User: The target is a lumazine-binding family protein from Lysobacter: MLASALVLLLPWCGAAAQAQAAPSPEANKLVPTASAEDYAAVRKVLDRYIEAGRQGKSELMRTAFLPQATIHGLAPDGSLSGGPIRSLFDYIDSAPAAKQLQAQIVSIEIVGSVAQVRVESDHWNGARYSDLFQLLKVGGEWKILSKIYHTH

The starting antibody Fv, numbered sequentially along each chain, is: VH: EVQLVQSGAEVKKPGSSVKVSCKASGGTFSYIITSWVRQAPGQGLEWMGGYTRGKGTANYAQKFQGRVTITADESTSTAYMELSSLRSEDTAVYYCARLELQFGSPGGPLLKVKEYWGQGTLVTVSS VL: DIQMTQSPSSLSASVGDRVTITCRASQSIFDFINWYQQKPGKAPKLLIYDADILLSGVPSRFSGSGSGTDFTLTISSLQPEDFATYYCQQRDGNLRTFGQGTKLEIK

Computed backbone of the complex, before any changes:
């Protein structure tokens, strides 16, 4: 619990993976692990989602999603809301551009061909959202399969 | 129930301009897209341009870019379309259309779609 | 601008027939196609939004299908009141484009 106090020792980096047994270059080649390129690619996918919201143009986000993708959350009355991802595209194209949107990719977790990402968004036309995304690497490209959200 | 009432028929000379109004009454959907569509006698529908509330700018079909201006006055719920440098082939009925969308939550799925059309405004361009 | 090629340009059919009208977009428009009905002397009426969403009050004999570039409007059992001209409209992005229309004549 409070090992927290010692965590202040400079995380970094490398170290941590950082500080412990650093893997050898040969071990990295033999074990399929997420690469820096995978993390960068996943980040770019979410950046397209964020920028499409900022500009109010779904065309900027469509290639980030699989055609089969879905979006779900709770409506203000607590009922389940959701369906095919085209509903998000309709919303983005119908709503004002969120020019003051402040979005942060808070975490990216990658395991083989799957990933999950948390995005925290504020000032989305006056609203705040927490989004969880699940992604697949299909044909060498990362694509979003599922978005679920919480409206604050 | 939304009703769209357009300004009356006009007869114009070549080279002049026309401005058609479209006043909406009723309706409270948050997401509104207005389009202007014309139909020459015996011809099909031709989308001229549109305006999405809150986007800041109108968008125009390439054919009309530079001749058409679409504006809206939200305080009076009235949309306007102005077509300049009129020619005889601009003779047509001009419609406004208002698409209203309702979403379950912001960024959520589409729940309802409704579209309303004005009665049409005949613009005749002749010398 | 995205072009829409609608086929056929006209057709005649009997009450009870199944009718199919197609549209092809010049590039992929995802599911972003609408279908309109227009009767003589009247403003157009939106029937189907985004390929397959039927508007309230539109009879269930109307349906839409397709994705990408090829789309279909189907009337499963034609009724006398379905005599009209039908238009597809792409609505991809900020622009819209109508097809040239299909005139459906009953008998």
């Amino acid at each position: 619990m409070l090992a927290s106090a010692l965590v202040l020792l400079l995380p970094w980096c490398g170290a941590a993976a950082q500080a412990q047994a650093a893997p050898s270059p040969e071990a990295n080649k033999l074990v399929p692990t997420a690469s820096a390129e995978d993390y960068a690619a996943v980040r770019k996918v979410l950046d397209r989602y964020i920028e499409a919201g900022r500009q109010g143009k779904s065309e900027l986000m469509r290639t980030a999603f699989l055609p089969q993708a879905t979006i779900h959350g709770l409506a203000p009355d607590g009922s389940l809301s959701g369906g095919p991802i085209r509903s998000l595209f309709d919303y983005i194209d119908s709503a004002p551009a969120a020019k003051q949107l402040q979005a942060q990719i808070v975490s990216i977790e990658i395991v083989g061909s799957v990933a999950q990402v948390r995005v925290e968004s504020d000032h989305w036309n006056g609203a705040r959202y927490s989004d969880l995304f699940q992604l697949l690497k299909v044909g060498g490209e990362w694509k979003i399969l599922s978005k679920i959200y919480h409206t604050h | 129930e939304v009703q769209l009432v357009q300004s009356g028929a006009e007869v114009k000379k070549p080279g002049s301009s026309v401005k058609v109004s479209c006043k909406a009454s009723g309706g409270t959907f948050s997401y509104i897209i207005t389009s202007w569509v014309r139909q020459a006698p015996g011809q099909g529908l031709e989308w001229m341009g549109g305006y999405t509330r809150g986007k800041g700018t109108a968008n125009y079909a390439q054919k009309f870019q530079g001749r058409v201006t679409i504006t809206a006055d939200e305080s009076t719920s009235t949309a306007y379309m102005e077509l300049s440098s009129l020619r005889s082939e601009d003779t047509a009925v001009y419609y406004c259309a208002r698409l209203e969308l309702q979403f379950g939550s912001p960024g959520g799925p589409l729940l309802k779609v409704k579209e309303y059309w004005g009665q049409g405004t005949l613009v005749t361009v002749s010398s | 601008d995205i072009q829409m090629t609608q086929s056929p340009s006209s057709l005649s059919a009997s009450v009870g027939d199944r009718v199919t009208i197609t549209c092809r977009a010049s590039q992929s428009i995802f599911d972003f196609i609408n279908w309109y009905q227009q009767k003589p002397g009247k403003a157009p009426k939106l029937l189907i939004y985004d390929a397959d969403i039927l508007l309230s009050g539109v009879p269930s004999r109307f349906s839409g299908s397709g994705s990408g570039t090829d789309f279909t409007l189907t009337i499963s059992s034609l009724q006398p009141e379905d005599f009209a001209t039908y238009y597809c409209q792409q609505r991809d992005g900020n622009l819209r484009t109508f097809g040239q229309g299909t005139k459906l004549e009953i008998k």

Advisor: All structures and effects described here are computed predictions, not experimental measurements.

User: Heavy-chain Phe103 rests against target Asp90, Tyr91 and Ser94. Does valine in its place raise, lower or preserve binding?

Advisor: It lowers predicted binding. No reliable binding pose emerges, and valine is probably too short to cover the helix surface under the ring.

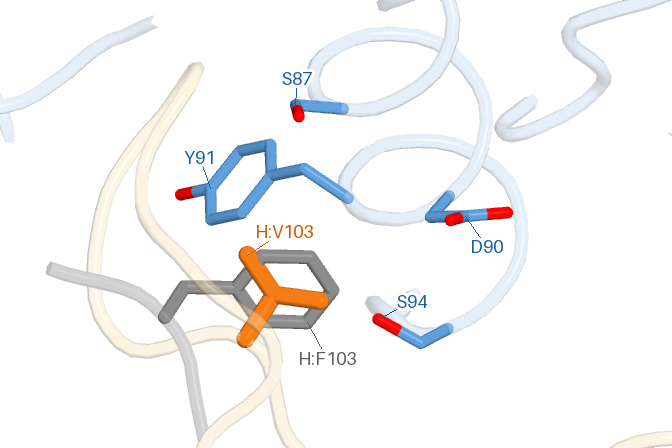
Valine (orange) in place of heavy-chain Phe103 (gray), with target Asp90, Tyr91 and Ser94 (blue). The close-ups each come from a single predicted structure, whose polar contacts are dashed; the description keeps to bonds found in a majority of the models.

User: Heavy-chain Leu101 only grazes target Ser94. Where does a mutant with glutamate there stand?

Advisor: Far behind the reference, the best design so far, in predicted binding. Its pose is uncertain. So slight a contact cannot explain the drop, though a new charge might unsettle the loop.

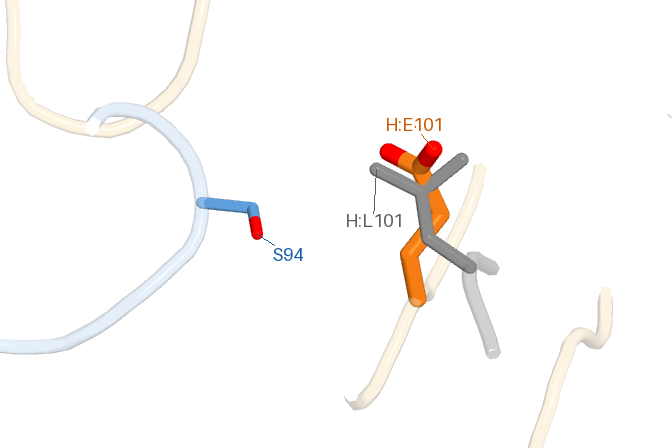
Glutamate in place of heavy-chain Leu101, with target Ser94.

User: What is expected from valine in place of heavy-chain Gly54 plus asparagine in place of heavy-chain Lys55? The glycine brushes target Pro96 and Ala97; the lysine hydrogen-bonds to the target backbone at Gly56, Ile92 and Ala95.

Advisor: Probably diminished binding, with no dependable pose. Asparagine likely lacks lysine's reach, but either mutation could be responsible.

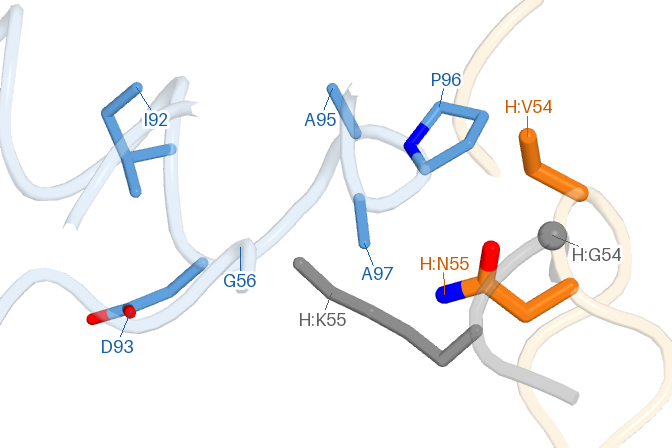
Heavy-chain Val54 and Asn55, with target Gly56, Ile92, Ala95 and Pro96.

User: I'm considering ordering aspartate in place of heavy-chain Gly107, which skims target Ile71, Leu88 and Tyr91, with glutamate in place of light-chain Asp31, which salt-bridges target Arg86. Better or worse?

Advisor: Much worse; predicted binding drops sharply. The mutant cannot be placed reliably. A charge beside that hydrophobic patch is a plausible cause, though it is not tested alone.

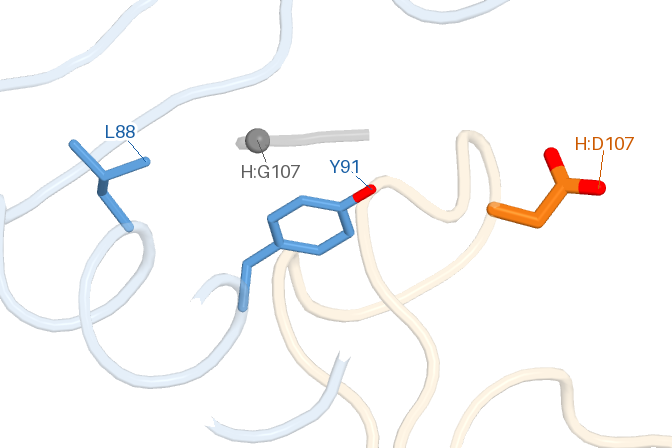
Heavy-chain Asp107 overlaid on the reference pose, with target Leu88 and Tyr91.

User: Would asparagine in place of heavy-chain Ile33 and aspartate in place of light-chain Asn94 help or hurt? The originals lightly touch target Ser94 and Lys57, respectively.

Advisor: Neither, really, as modelled. Heavy-chain Asn33 makes no lasting contact and light-chain Asp94 still only grazes target Lys57, so both seem peripheral.

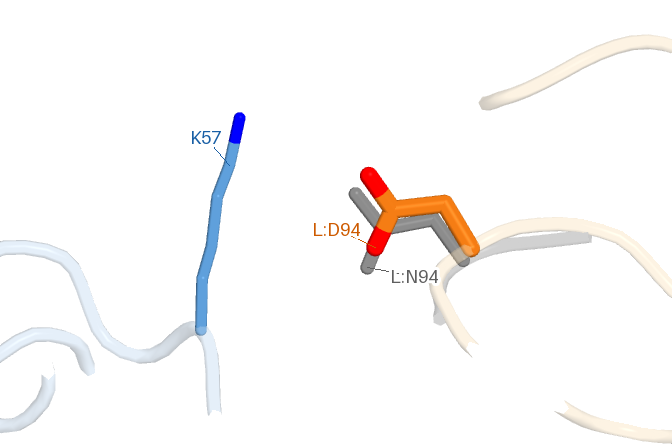
Aspartate in place of light-chain Asn94, with target Lys57.

User: Take isoleucine in place of both heavy-chain Phe103 and Pro106, plus tyrosine in place of light-chain Phe32. On the target, the first contacts Asp90, Tyr91 and Ser94, the second Tyr91 and Tyr129, and the third Arg62 and Phe89. Does binding rise, fall or hold?

Advisor: It is predicted to fall steeply, with no trustworthy pose. Losing the heavy-chain Phe103 ring may hurt again, but the three effects cannot be separated.

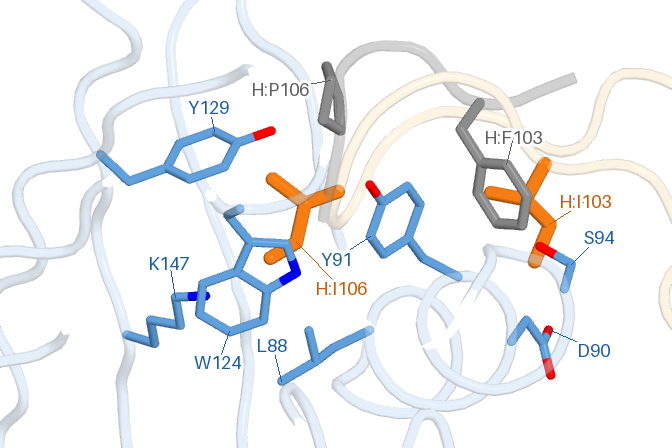
Heavy-chain Ile103 and Ile106, with target Asp90, Tyr91, Trp124 and Tyr129.

User: Heavy-chain Gly104 brushes target Pro76, light-chain Asp31 pairs with target Arg86, and light-chain Gly93 skims target Glu59 and Arg62. Where do tryptophan, asparagine and alanine in their respective places leave the design?

Advisor: About level with the reference in computed binding. The tryptophan lies against target Ala75 and Ser81, the asparagine touches target Arg86 without a salt bridge, and the alanine grazes target Glu59. Gains and losses may cancel.

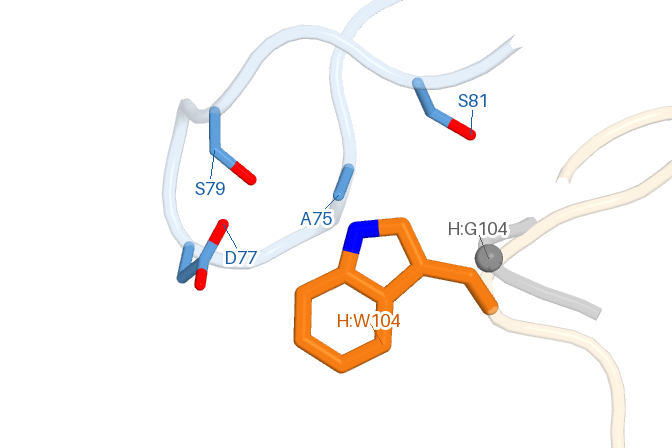
Tryptophan in place of heavy-chain Gly104, with target Ala75 and Ser81.

User: What should I expect from leucine in place of heavy-chain Lys55, with its three bonds to the target backbone, and glutamine in place of heavy-chain Pro109, which sits on target Ser81 and Gly82?

Advisor: Greatly diminished binding is predicted, and the pose is unresolved. Leucine's side chain cannot make those hydrogen bonds, and losing proline may also loosen its loop.

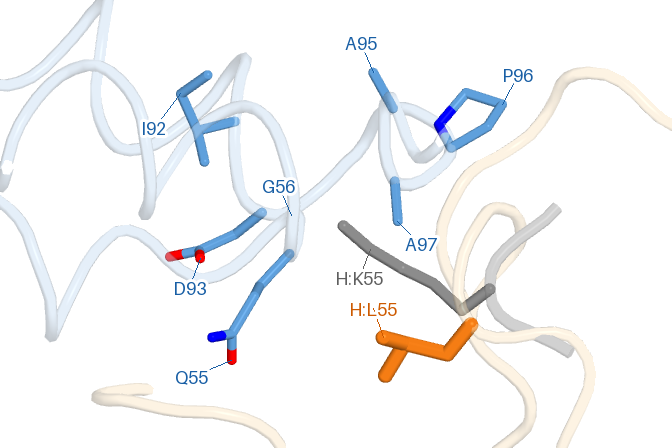
Heavy-chain Leu55 overlaid on the reference pose, with target Gly56, Ile92 and Ala95.

User: Suppose I order only isoleucine in place of heavy-chain Pro106, which contacts target Tyr91 and Tyr129. Better or worse?

Advisor: Better; predicted binding improves, and this becomes the reference. Isoleucine keeps both contacts, reaches target Trp124 and hydrogen-bonds through its backbone to target Tyr149. Fuller packing among these aromatics may outweigh some lost light-chain contacts. The earlier triple mutant containing it therefore probably suffers from its other mutations.

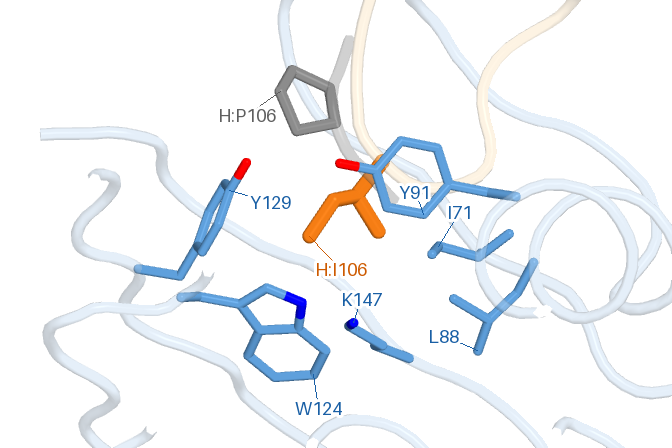
Isoleucine in place of heavy-chain Pro106, with target Tyr91, Trp124 and Tyr129.

User: Light-chain Phe30 leans on target Arg86 and Phe89. Would tryptophan in its place help or hurt?

Advisor: Hurt, according to the prediction. The ring keeps target Phe89 but trades Arg86 for Pro67 and Ile85, suggesting it is too large to sit in the same spot.

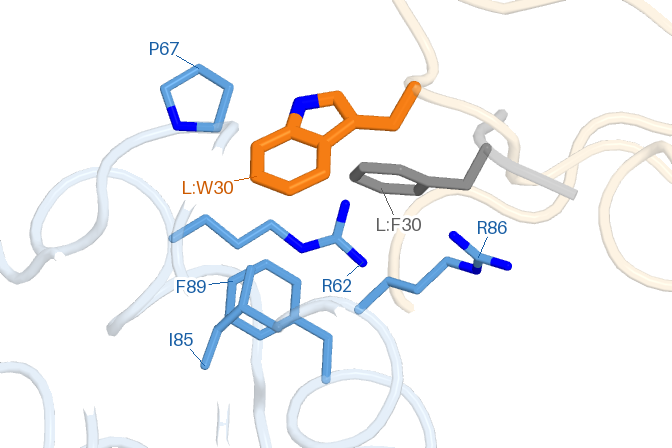
Tryptophan in place of light-chain Phe30, with target Pro67, Ile85, Arg86 and Phe89.

User: Heavy-chain Tyr31 hydrogen-bonds to target Tyr91 and lies against it, Ser94, Ala95 and Pro96. Does tryptophan there raise, lower or preserve binding?

Advisor: It roughly preserves modelled binding, so the reference stays. Tryptophan covers the same four residues without the hydrogen bond, suggesting aromatic coverage matters more.

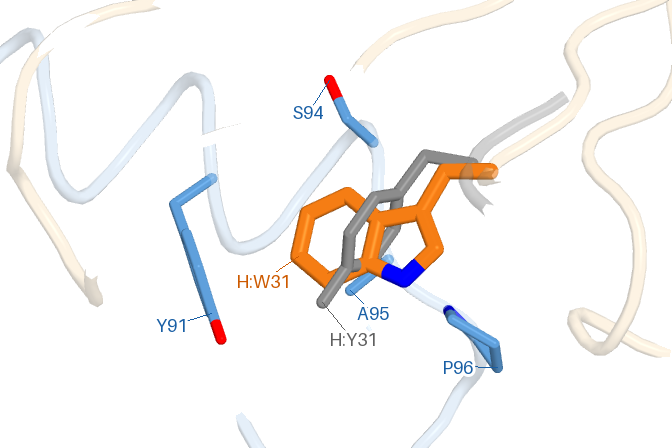
Tryptophan in place of heavy-chain Tyr31, with target Tyr91, Ser94, Ala95 and Pro96.

User: How does tyrosine in place of light-chain Phe30, with leucine in place of light-chain Gly93, compare? The phenylalanine contacts target Arg86 and Phe89; the glycine hardly reaches target Arg62 and Asp93.

Advisor: It is predicted ahead of the reference, and both mutations carry forward. Tyrosine keeps the ring's contacts, leucine settles against target Glu59 and Arg62, and heavy-chain Ile106 gains target Leu88. Leucine may suit the hydrocarbon stems of those charged residues, though neither mutation is isolated.

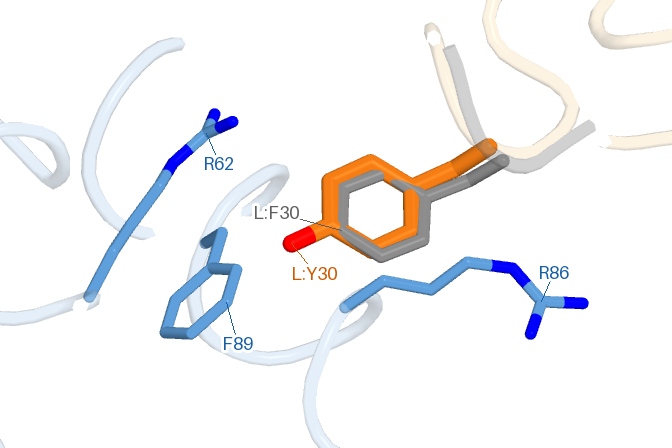
Tyrosine in place of light-chain Phe30, with target Arg62, Arg86 and Phe89.

User: What is the expected outcome of isoleucine in place of heavy-chain Gly107, which skims target Ile71, Gly82, Ser87, Leu88 and Tyr91?

Advisor: Probably much diminished binding. Isoleucine presses against target Ile71, Leu88, Tyr91 and Tyr149, while heavy-chain Tyr31 and Lys55 lose contacts. There seems to be little room here, so size as well as charge may burden the earlier aspartate.

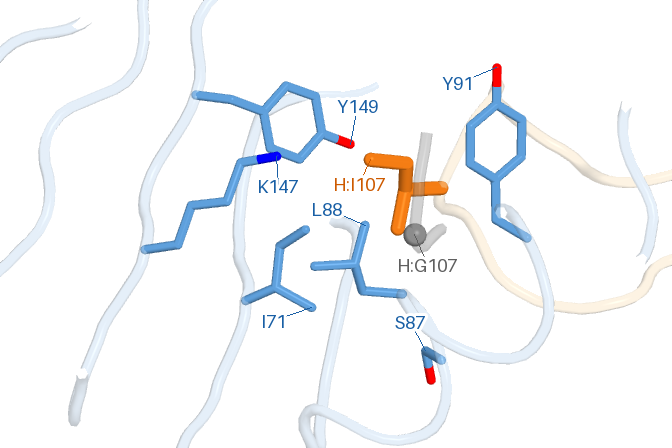
Isoleucine in place of heavy-chain Gly107, with target Ile71, Leu88, Tyr91 and Tyr149.

User: Light-chain Leu93 rests on target Glu59 and Arg62. If I order threonine in its place, is binding better or worse?

Advisor: Far worse, as computed. Threonine keeps only target Glu59, and several heavy-chain contacts disappear, despite some gains elsewhere. The position seems to need leucine's nonpolar reach.

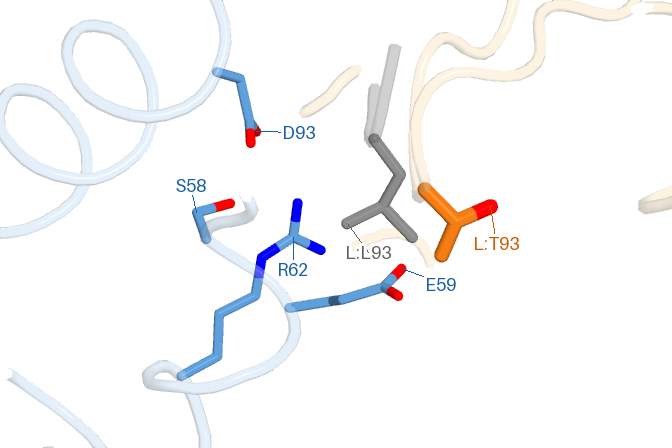
Threonine in place of light-chain Leu93, with target Glu59 and Arg62.

User: Would three heavy-chain mutations help or hurt: alanine in place of Gly54, glutamine in place of Gly104 and proline in place of Ile106? The first glycine shares a backbone hydrogen bond with target Ala97, the second has no stable contact, and the isoleucine touches target Leu88, Tyr91, Trp124, Tyr129 and Tyr149.

Advisor: Help, in the prediction, making this the reference. Alanine meets target Ala95 and Pro96. Glutamine hydrogen-bonds to target Ser79 and the Leu80 backbone and lies against Ser81. The restored proline keeps only target Tyr91 and Tyr129, while heavy-chain Gly107 gains a backbone bond to target Ser87. New polar contacts may outweigh the lost packing, but the credit belongs to the combination.

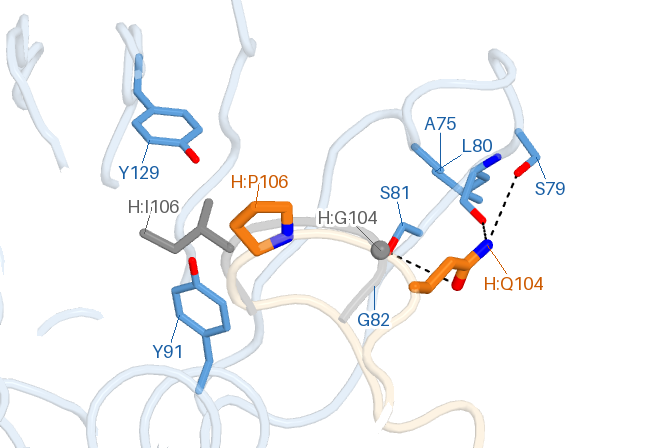
Heavy-chain Gln104 and Pro106, with target Ser79, Leu80, Ser81, Tyr91 and Tyr129.

User: Consider glycine in place of heavy-chain Ala54, tryptophan in place of light-chain Tyr30 and tyrosine in place of light-chain Arg96. The alanine contacts target Ala95 and Pro96, the original tyrosine target Arg62 and Phe89, and the arginine nothing consistently. Does this raise, lower or preserve binding?

Advisor: It lowers predicted binding. Glycine only brushes the target, tryptophan again shifts toward target Pro67 and Ile85, and the new tyrosine stays unengaged. Light-chain bonds to target Asp90 and the Asp93 side chain are lost. This fits the earlier tryptophan result at this position without isolating it.

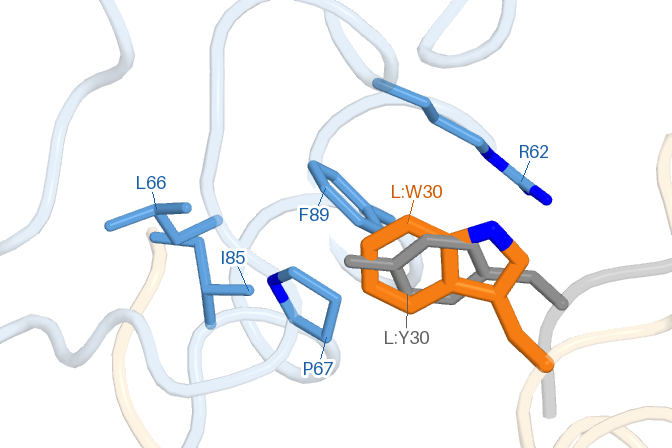
Tryptophan in place of light-chain Tyr30, with target Arg62, Pro67, Ile85 and Phe89.

User: Which design is best overall?

Advisor: The one differing from the start by heavy-chain Ala54 and Gln104 and light-chain Tyr30 and Leu93. Its predicted binding is far better than the start's, with a confidently modelled interface: VH: EVQLVQSGAEVKKPGSSVKVSCKASGGTFSYIITSWVRQAPGQGLEWMGGYTRAKGTANYAQKFQGRVTITADESTSTAYMELSSLRSEDTAVYYCARLELQFQSPGGPLLKVKEYWGQGTLVTVSS VL: DIQMTQSPSSLSASVGDRVTITCRASQSIYDFINWYQQKPGKAPKLLIYDADILLSGVPSRFSGSGSGTDFTLTISSLQPEDFATYYCQQRDLNLRTFGQGTKLEIK

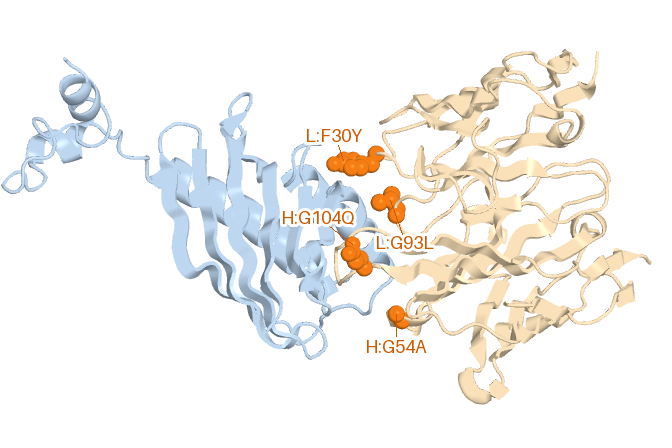
The final complex, with the target pale blue, the binder pale orange and side chains differing from the start as orange spheres.

User: What does this target want from a binder?

Advisor: The predictions favor covering the target helix around Tyr91 with aromatics at heavy-chain 31 and 103, and proline or isoleucine at 106. On the flanks, they favor heavy-chain Lys55 reaching the target backbone and, in combination, a small alanine at heavy-chain 54 and a hydrogen-bonding glutamine at 104.

On the light chain, they favor a single aromatic ring at 30 and leucine at 93. The best model also retains complementary charges: light-chain Asp31 and Asp52 with target Arg86, light-chain Asp92 with target Arg62, and light-chain Arg91 with target Asp90 and Asp93.

They disfavor bulk at heavy-chain 107, glutamate at heavy-chain 101, smaller branched residues at heavy-chain 103, tryptophan at light-chain 30 and threonine at light-chain 93. Replacing heavy-chain Lys55 also looks risky, though that evidence comes only from double mutants.